# Substitutions in a nanobody against the CG43867 PH domain

The target was the PH domain of the uncharacterized Drosophila melanogaster protein CG43867.

Target sequence: KPTVQGWVTKVKNGHPKKCWCVLLGKMFLYFKAPAETNPLGQINMRDARVEEVEHVSDSDSEEREDAAQDQARLTVAIYPAHQGPTYLILSGKPERDNWLYHLTVVSG

Starting nanobody, numbered sequentially along the chain: QVQLVESGGGMVQPGGSLRLSCAASGFTINRRDMSWVRRAPGKGPEWVSTIIRGSGGTSYADSVKGRFTISRDNAKNTLYLQMNSLKPEDTALYYCTAESIRIGGGPVGIPDYWGQGTQVTVSS

A model of the two together, with the target as the first chain:
Amino acid sequence: KPTVQGWVTKVKNGHPKKCWCVLLGKMFLYFKAPAETNPLGQINMRDARVEEVEHVSDSDSEEREDAAQDQARLTVAIYPAHQGPTYLILSGKPERDNWLYHLTVVSG
Amino acid sequence: QVQLVESGGGMVQPGGSLRLSCAASGFTINRRDMSWVRRAPGKGPEWVSTIIRGSGGTSYADSVKGRFTISRDNAKNTLYLQMNSLKPEDTALYYCTAESIRIGGGPVGIPDYWGQGTQVTVSS
């Protein structure tokens, strides 16, 4: 039974994709939709690191800076042992914090 | 304006070494995750290595672990990839990238910043 699941915007190589994400044991799985039986991919959270994201300023306006800070607060970074970084952007702070917690518990 | 310029590629025999450089401008390299990505002929992009913003934790693809070392020099705002024990399968165009996860206030899904690439050819 999944520890946590839901729609997440997953960013890899700068490319965002809305995926149905599932944390099952130590495996993070992502699918095109909940009904799919074949995942688009997976991350083994054993030996991965999970971190919060800090906003890095490169904007000319305060409005863009505020929005960037808000997005960083909704983002979880995953650094797998054998893949490049993956970033998860959640729709709200409670959802982000829940994913951050559960991913952190199983990583390492 | 963000710019990444790779250099240091060339031709080398198997077993040889090369050091790639990536000069960054328009941002401070220790404030973004920086990566090396390569494209071999007829293949899509393959992640090689990442150095994490701030603390500088590093990670490597299995195919290069133990042979390649990513590093950065914050004073020169330059990223490096030391490549040792090179193999023909390392032949590729090597790109330096900087992560951009900024979506708010601008276009959603702004791509990572990429350099032009530097060619590495490993052959007898």

Every binding outcome here was computed from the interface of a predicted structure, and nothing was measured.

## Trial 1: D to Q at position 112

When this substitution was applied, predicted binding went up sharply. In the binder's CDR3, D112 had rested against target N13 and hydrogen-bonded to the backbone of target G14. The neutral Q112 kept only the first contact, but hydrogen bonds appeared elsewhere, from binder R53 to target E52 and Y79, and from the binder's G109 backbone to target Q71. Binder R102 also no longer sat near the like-charged target R64, so the benefit may have been indirect. This variant became the parent sequence.

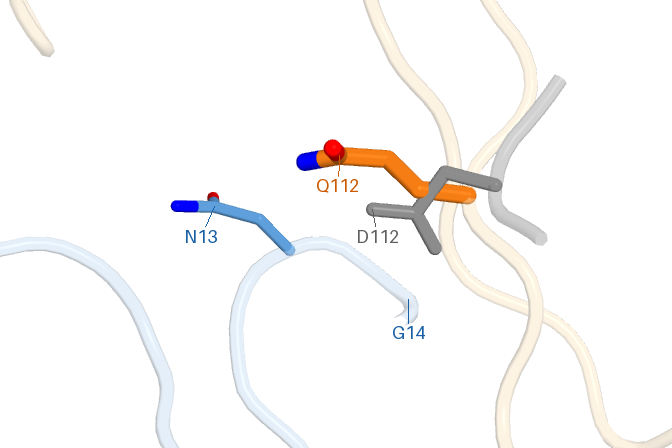
D to Q at position 112 beside target N13 and G14, with the old side chain gray, the new one orange and target residues blue. In every panel, a dashed line is a polar contact in that particular model; the text goes by what most predictions agree on, which may be fewer bonds.

## Trial 2: G to P at position 57, I to V at 103

With both substitutions in place, modelled binding rose. In CDR2, G57 had lacked a stable partner, whereas P57 lay against target R49. In CDR3, the smaller V103 retained target Q71 and added target A67. Proline may have both supplied surface and stiffened its loop, though neither change was tested alone. Both were carried forward.

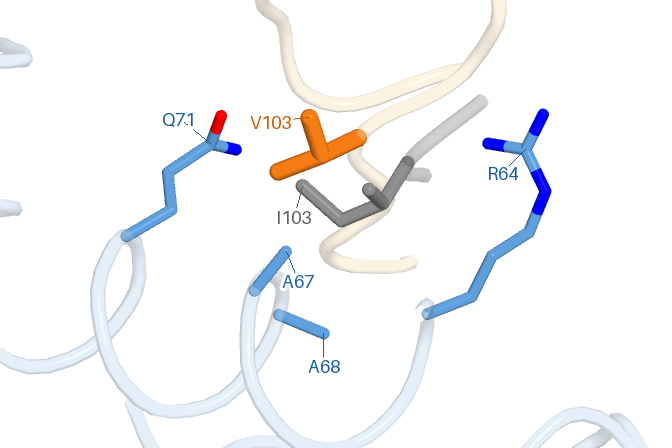
I to V at position 103, near target A67, A68 and Q71.

## Trial 3: R to N at position 31, E to D at 99, I to V at 110

Predicted binding, given these substitutions, dropped steeply, and the parent sequence was kept. In CDR1, R31 had formed a salt bridge with target E54 and touched target V56. In CDR3, E99 had met target Y87, and I110 target Y87 and I89. The variant could not be placed reliably, leaving no new contacts to explain the loss.

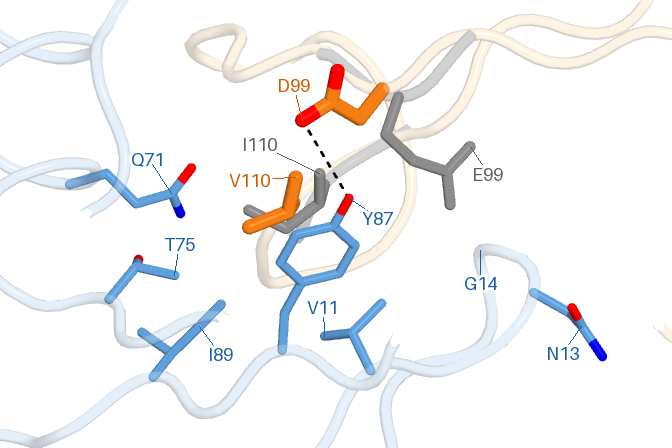
I to V at position 110 and E to D at 99, with target V11, Y87 and I89.

## Trial 4: E to D at position 99, S to V at 100, I to V at 110, Q to R at 112

This CDR3 set was predicted to be strongly unfavorable and was discarded. The binder shifted, leaving its D99, V100 and R112 without steady partners, while V110 exchanged packing against target Y87 and I89 for a faint touch on target V11 and G14. Even framework W47 lost target H82, suggesting that the disturbance spread well beyond the loop.

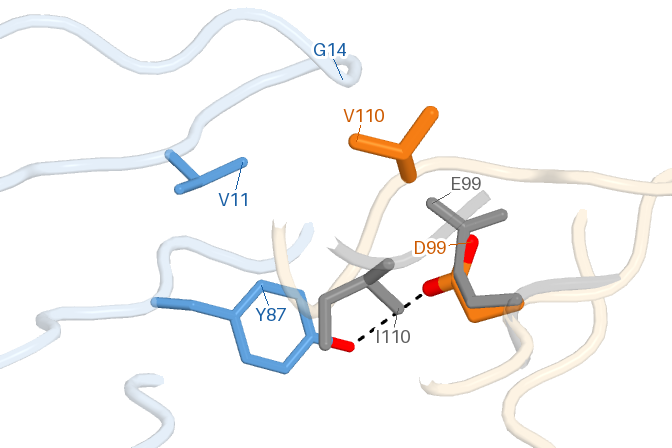
I to V at position 110 and E to D at 99, near target V11, G14 and Y87, with the old binder overlaid on the new pose.

## Trial 5: I to F at position 52

When phenylalanine was introduced, computed binding went down sharply. I52 in CDR2 had packed against target Y79, and with F52 no dependable binding arrangement emerged. A rigid aromatic ring probably did not fit the space that isoleucine filled. I52 stayed.

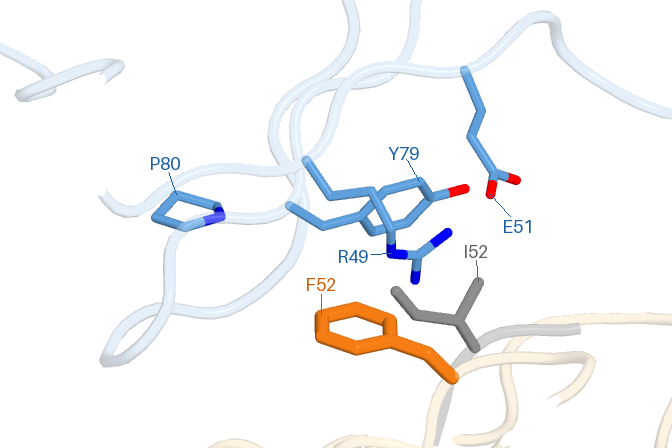
I to F at position 52, beside target R49, E51 and Y79.

## Trial 6: P to S at position 57, V to I at 108, Q to N at 112, Y to F at 113

With these four in place, predicted binding fell heavily, and none was kept. Binder S57 only grazed target R49. In CDR3, I108 traded target Q71 for P16, N112 added a hydrogen bond to target G14, and position 113 remained unengaged. Binder I101 and G109 also lost target Q71, and I110 lost target Y87. These losses plausibly outweighed the new bond.

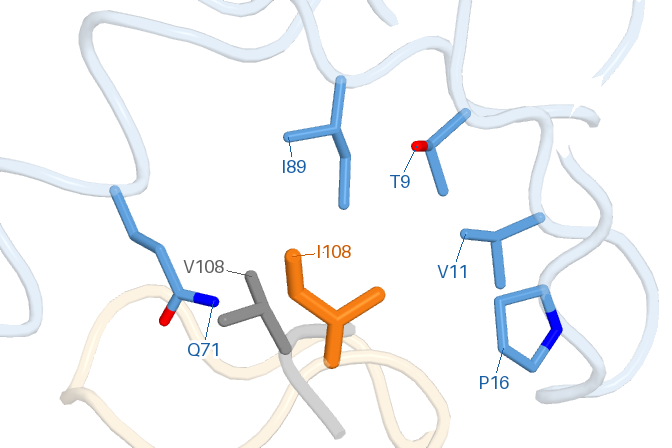
V to I at position 108, with target P16, Q71 and I89.

## Trial 7: R to N at position 31

Modelled binding, given this substitution, stayed about level. Binder N31 still lay against target V56 but gave up arginine's salt bridge to target E54, suggesting that this charge pair contributed little overall. The parent sequence was unchanged.

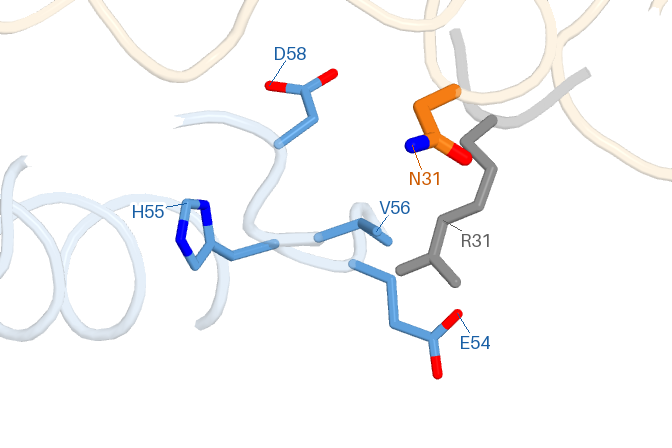
R to N at position 31, near target E54 and V56.

## Trial 8: R to I at position 31, R to K at 32, D to W at 33, Q to Y at 112

The prediction for this combination was strongly unfavorable, and it was dropped. In the parent sequence, R31 and R32 had made salt bridges to target E54 and D58, D33 had hydrogen-bonded to target Y79 and Y87, and Q112 had touched target N13. The variant had no trustworthy placement. Bulky tryptophan cannot accept hydrogen bonds as aspartate does, making it a plausible but unproven cause.

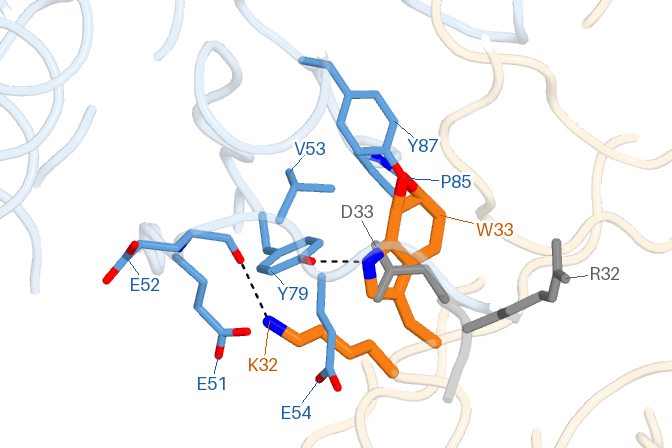
D to W at position 33 and R to K at 32, with target E54, Y79 and Y87.

## Trial 9: R to H at position 53

When histidine was substituted, predicted binding went down. R53 in CDR2 had made a salt bridge with target E51 and a hydrogen bond to the target's E52 backbone. H53 managed only a hydrogen bond to target E51. The shorter, mostly neutral side chain probably suited this acidic patch less well, and R53 remained.

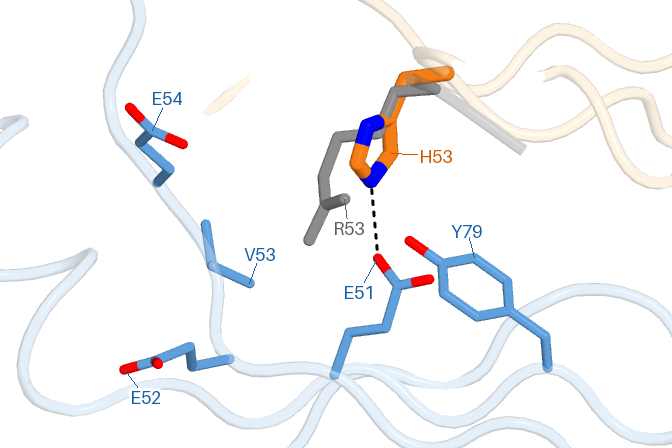
R to H at position 53, beside target E51 and E52.

## Trial 10: I to Y at position 52, R to N at 102, G to M at 109, Q to T at 112

With this set in place, computed binding fell steeply, and the parent sequence stood. No reliable complex emerged to show what became of the old contacts with target Y79, Q71 and N13. Binder Y52 echoed the aromatic substitution of trial 5, although the CDR3 changes could also have contributed.

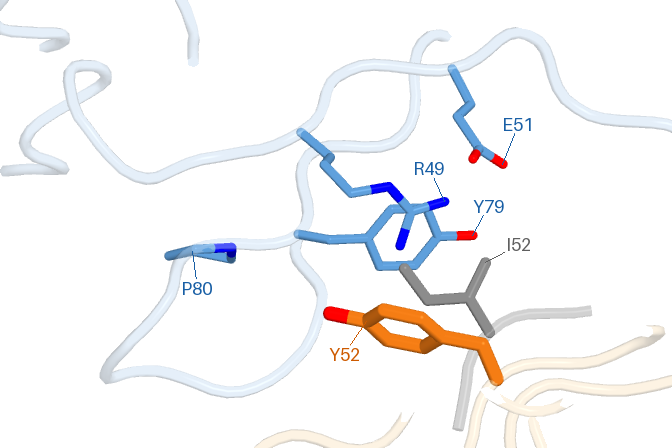
I to Y at position 52, near target R49, E51 and Y79.

## Trial 11: R to V at position 32, E to D at 99, G to Q at 109

Predicted binding, given these three, rose, and the variant became the parent sequence. Binder V32 gave up target V56 and the salt bridge to target D58, Q109 lost the backbone bond to target Q71, and the shorter D99 stayed against target Y87. Elsewhere, binder T50 gained target P85 and Q112 hydrogen-bonded to target N13, while I101 lost target Q71 and A72. This mixed exchange did not clearly explain the improvement.

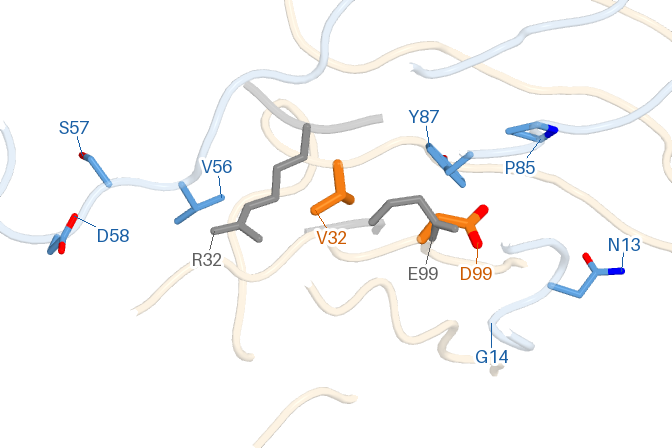
E to D at position 99 and R to V at 32, with target V56, D58 and Y87.

## Trial 12: S to T at position 35, R to S at 53, I to L at 110

This trio was computed to be strongly unfavorable and was set aside. Binder S35 and, by now, R53 had only brushed the target, whereas I110 had nestled against target V11, Y87 and I89. Leucine's different branching may have suited those strands poorly, but without a credible placement the cause remained open.

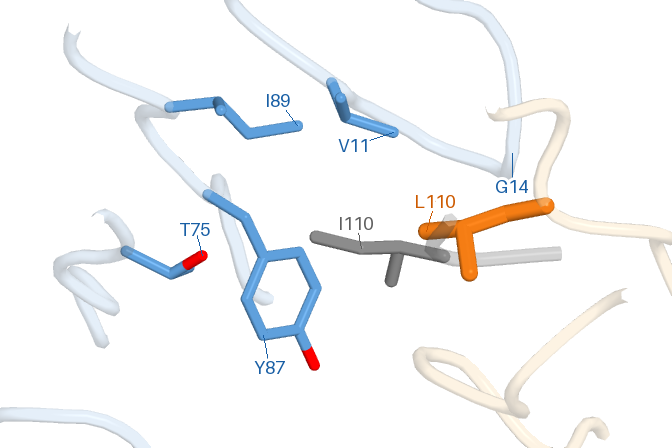
I to L at position 110, near target V11, Y87 and I89, with the variant overlaid on the earlier design's pose.

## Trial 13: I to M at position 52, D to V at 99, V to T at 103, G to Y at 106

When these were applied, modelled binding went down sharply, and none was retained. Binder M52 reached target R49 and E51 as well as Y79, V99 kept target Y87, T103 exchanged target H55 for A68, and Y106 only skimmed target Q71. Binder Q112 switched its hydrogen bond from target N13 to G14. The contacts offered no clear reason for so large a loss.

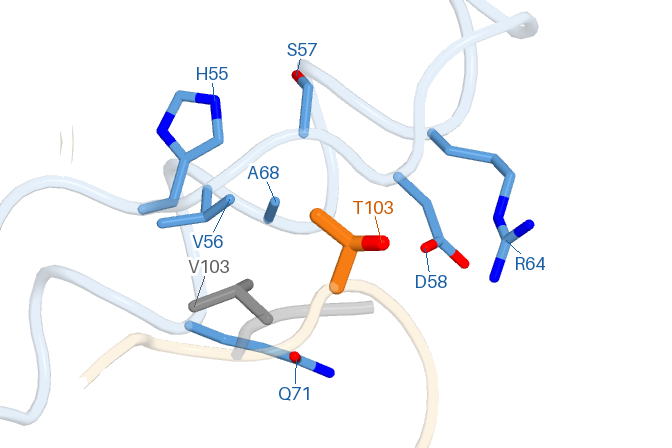
V to T at position 103, with target H55, A68 and Q71.

## Trial 14: R to N at position 31, G to R at 54, Q to E at 109, I to V at 110

With these four in place, predicted binding rose, and all entered the parent sequence. Binder N31 settled against target V56, which R54 in CDR2 touched lightly. Binder E109 had no steady partner, and V110 kept target V11 and Y87 while releasing I89. The backbones of binder G104 and G106 gained hydrogen bonds to target Q71, perhaps seating CDR3 better against that helix.

All three substitutions rejected in trial 3 were now present, suggesting that their effect depended on the surrounding sequence.

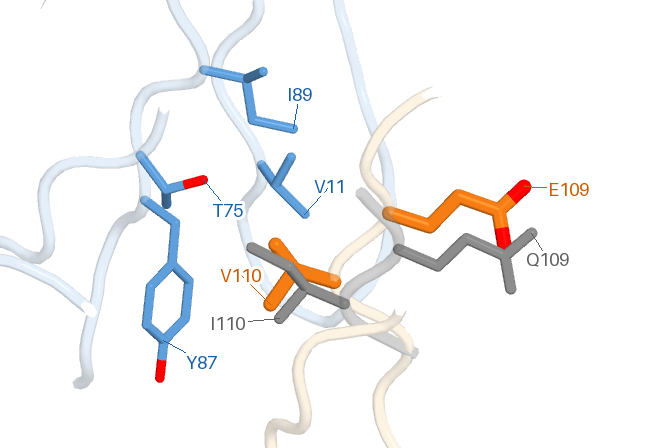
I to V at position 110 and Q to E at 109, beside target V11, Y87 and I89.

## Trial 15: D to I at position 33, V to W at 108

Computed binding, given this pair, dropped steeply, and both were discarded. The variant found no convincing position on the target. Isoleucine could not reproduce binder D33's hydrogen bonds to target Y79 and Y87, and tryptophan may have crowded target Q71 and I89, where V108 had fitted. Either could have been responsible.

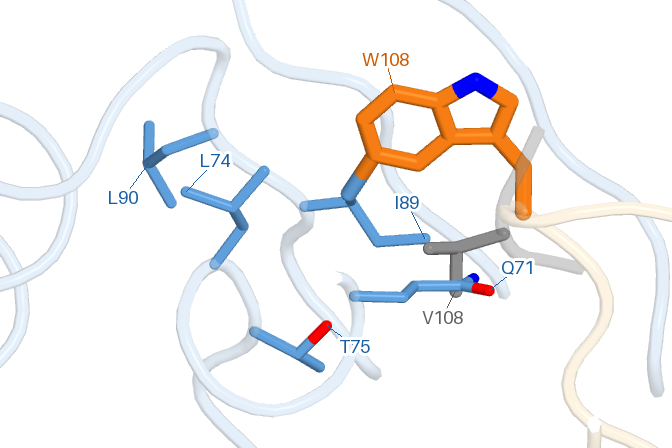
V to W at position 108, near target Q71, T75 and I89.

## Trial 16: N to D at position 31, I to L at 52, I to P at 101, V to T at 108

This set was predicted to be strongly unfavorable and was not adopted. Binder L52 kept target Y79, but D31 lost target V56, P101 traded target A72 for Y87, and the more polar T108 made only glancing contacts. The binder moved and, despite gaining contacts elsewhere, its V103 left target H55, A68 and Q71. Proline may have reshaped CDR3, though its effect was not isolated.

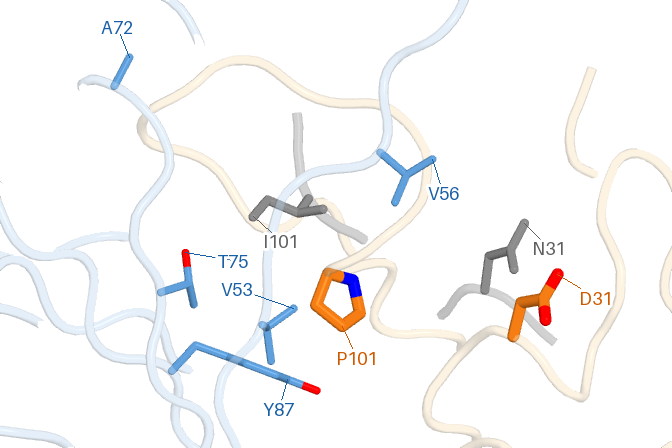
I to P at position 101 and N to D at 31, with target V53, V56, A72 and Y87.

## Trial 17: N to T at position 31, S to T at 35, R to G at 53, G to S at 106

When these were introduced, predicted binding went down heavily, and the parent sequence was retained. Both threonines preserved the earlier contacts, but binder G53 lost arginine's light touches and S106 lost the backbone bond to target Q71. The binder shifted, again pulling V103 from target H55, A68 and Q71. The loop may have relied on glycine's flexibility at position 106.

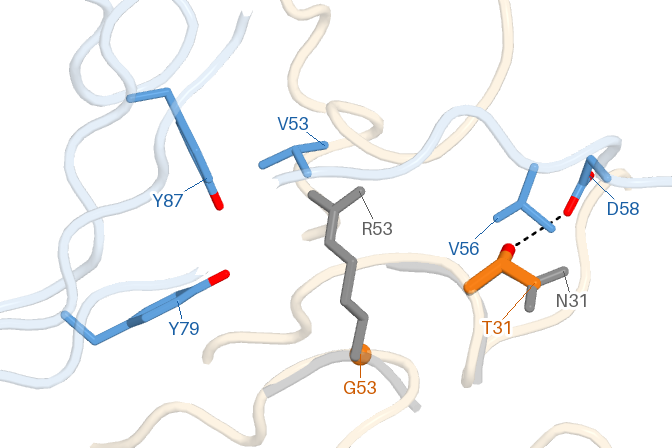
N to T at position 31 and R to G at 53, near target V53, V56 and Y79.

## Trial 18: N to V at position 31, Q to L at 112

With both in place, modelled binding fell sharply, and neither was kept. Binder V31 lost target V56, while L112 still touched target N13 but had no amide to hydrogen-bond with it. Binder I101 gained target T75, but V103 lost target A72 and G104 its bond to target Q71. Removing one or both amides may have loosened the wider interface.

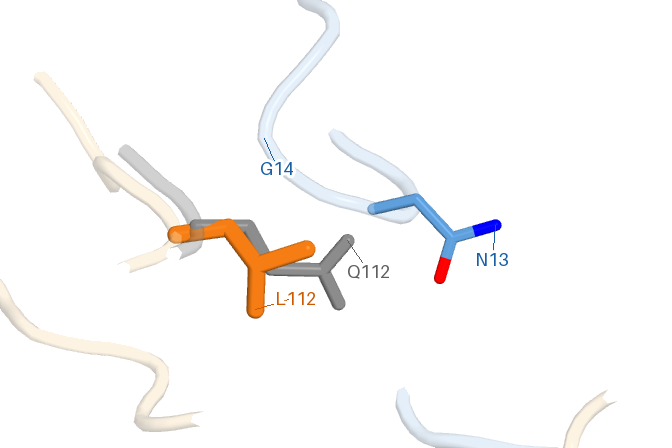
Q to L at position 112, beside target N13 and G14.

## What this target wants from a binder

The best design came from trial 14 and also built on trials 1, 2 and 11. Its interface was confidently modelled, and its predicted binding was far better than the starting nanobody's.

Final sequence: QVQLVESGGGMVQPGGSLRLSCAASGFTINNVDMSWVRRAPGKGPEWVSTIIRRSGPTSYADSVKGRFTISRDNAKNTLYLQMNSLKPEDTALYYCTADSIRVGGGPVEVPQYWGQGTQVTVSS

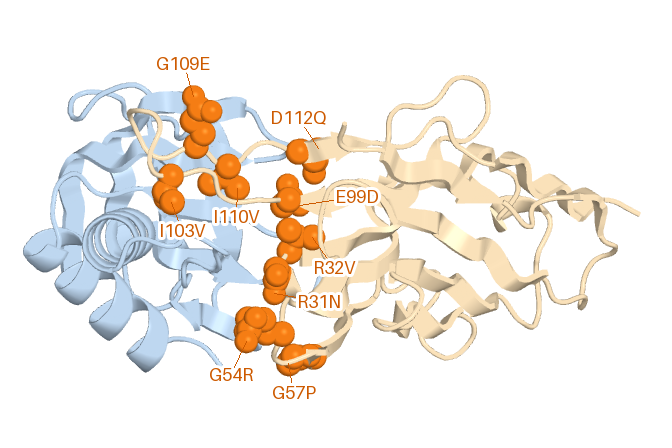
The whole final complex, with the target pale blue, the binder pale orange and side chains that differ from the start as orange spheres.

The predictions favored a small hydrogen-bond acceptor, binder D33, against target Y79 and Y87, and an aliphatic I52 against target Y79. Around them, binder P57 met target R49, D99 met target Y87, and W47, T50 and D62 held the target loop from H82 to P85.

In CDR3, they favored compact nonpolar side chains: I101 against target V53 and A72, V103 along the helix bearing target Q71, and V108 and V110 over target I89, V11 and Y87. Binder glycines 104 and 106 offered backbone hydrogen bonds to target Q71. Neutral glutamine at binder position 112, beside target N13, gave the only gain traced to a single substitution, whereas the CDR1 salt bridges appeared dispensable.

The predictions disfavored an aromatic ring at binder position 52 and histidine at 53. Less certainly, because these came only in combinations, they argued against hydrophobic replacements for D33, proline at 101, and replacing G106, V108 or Q112.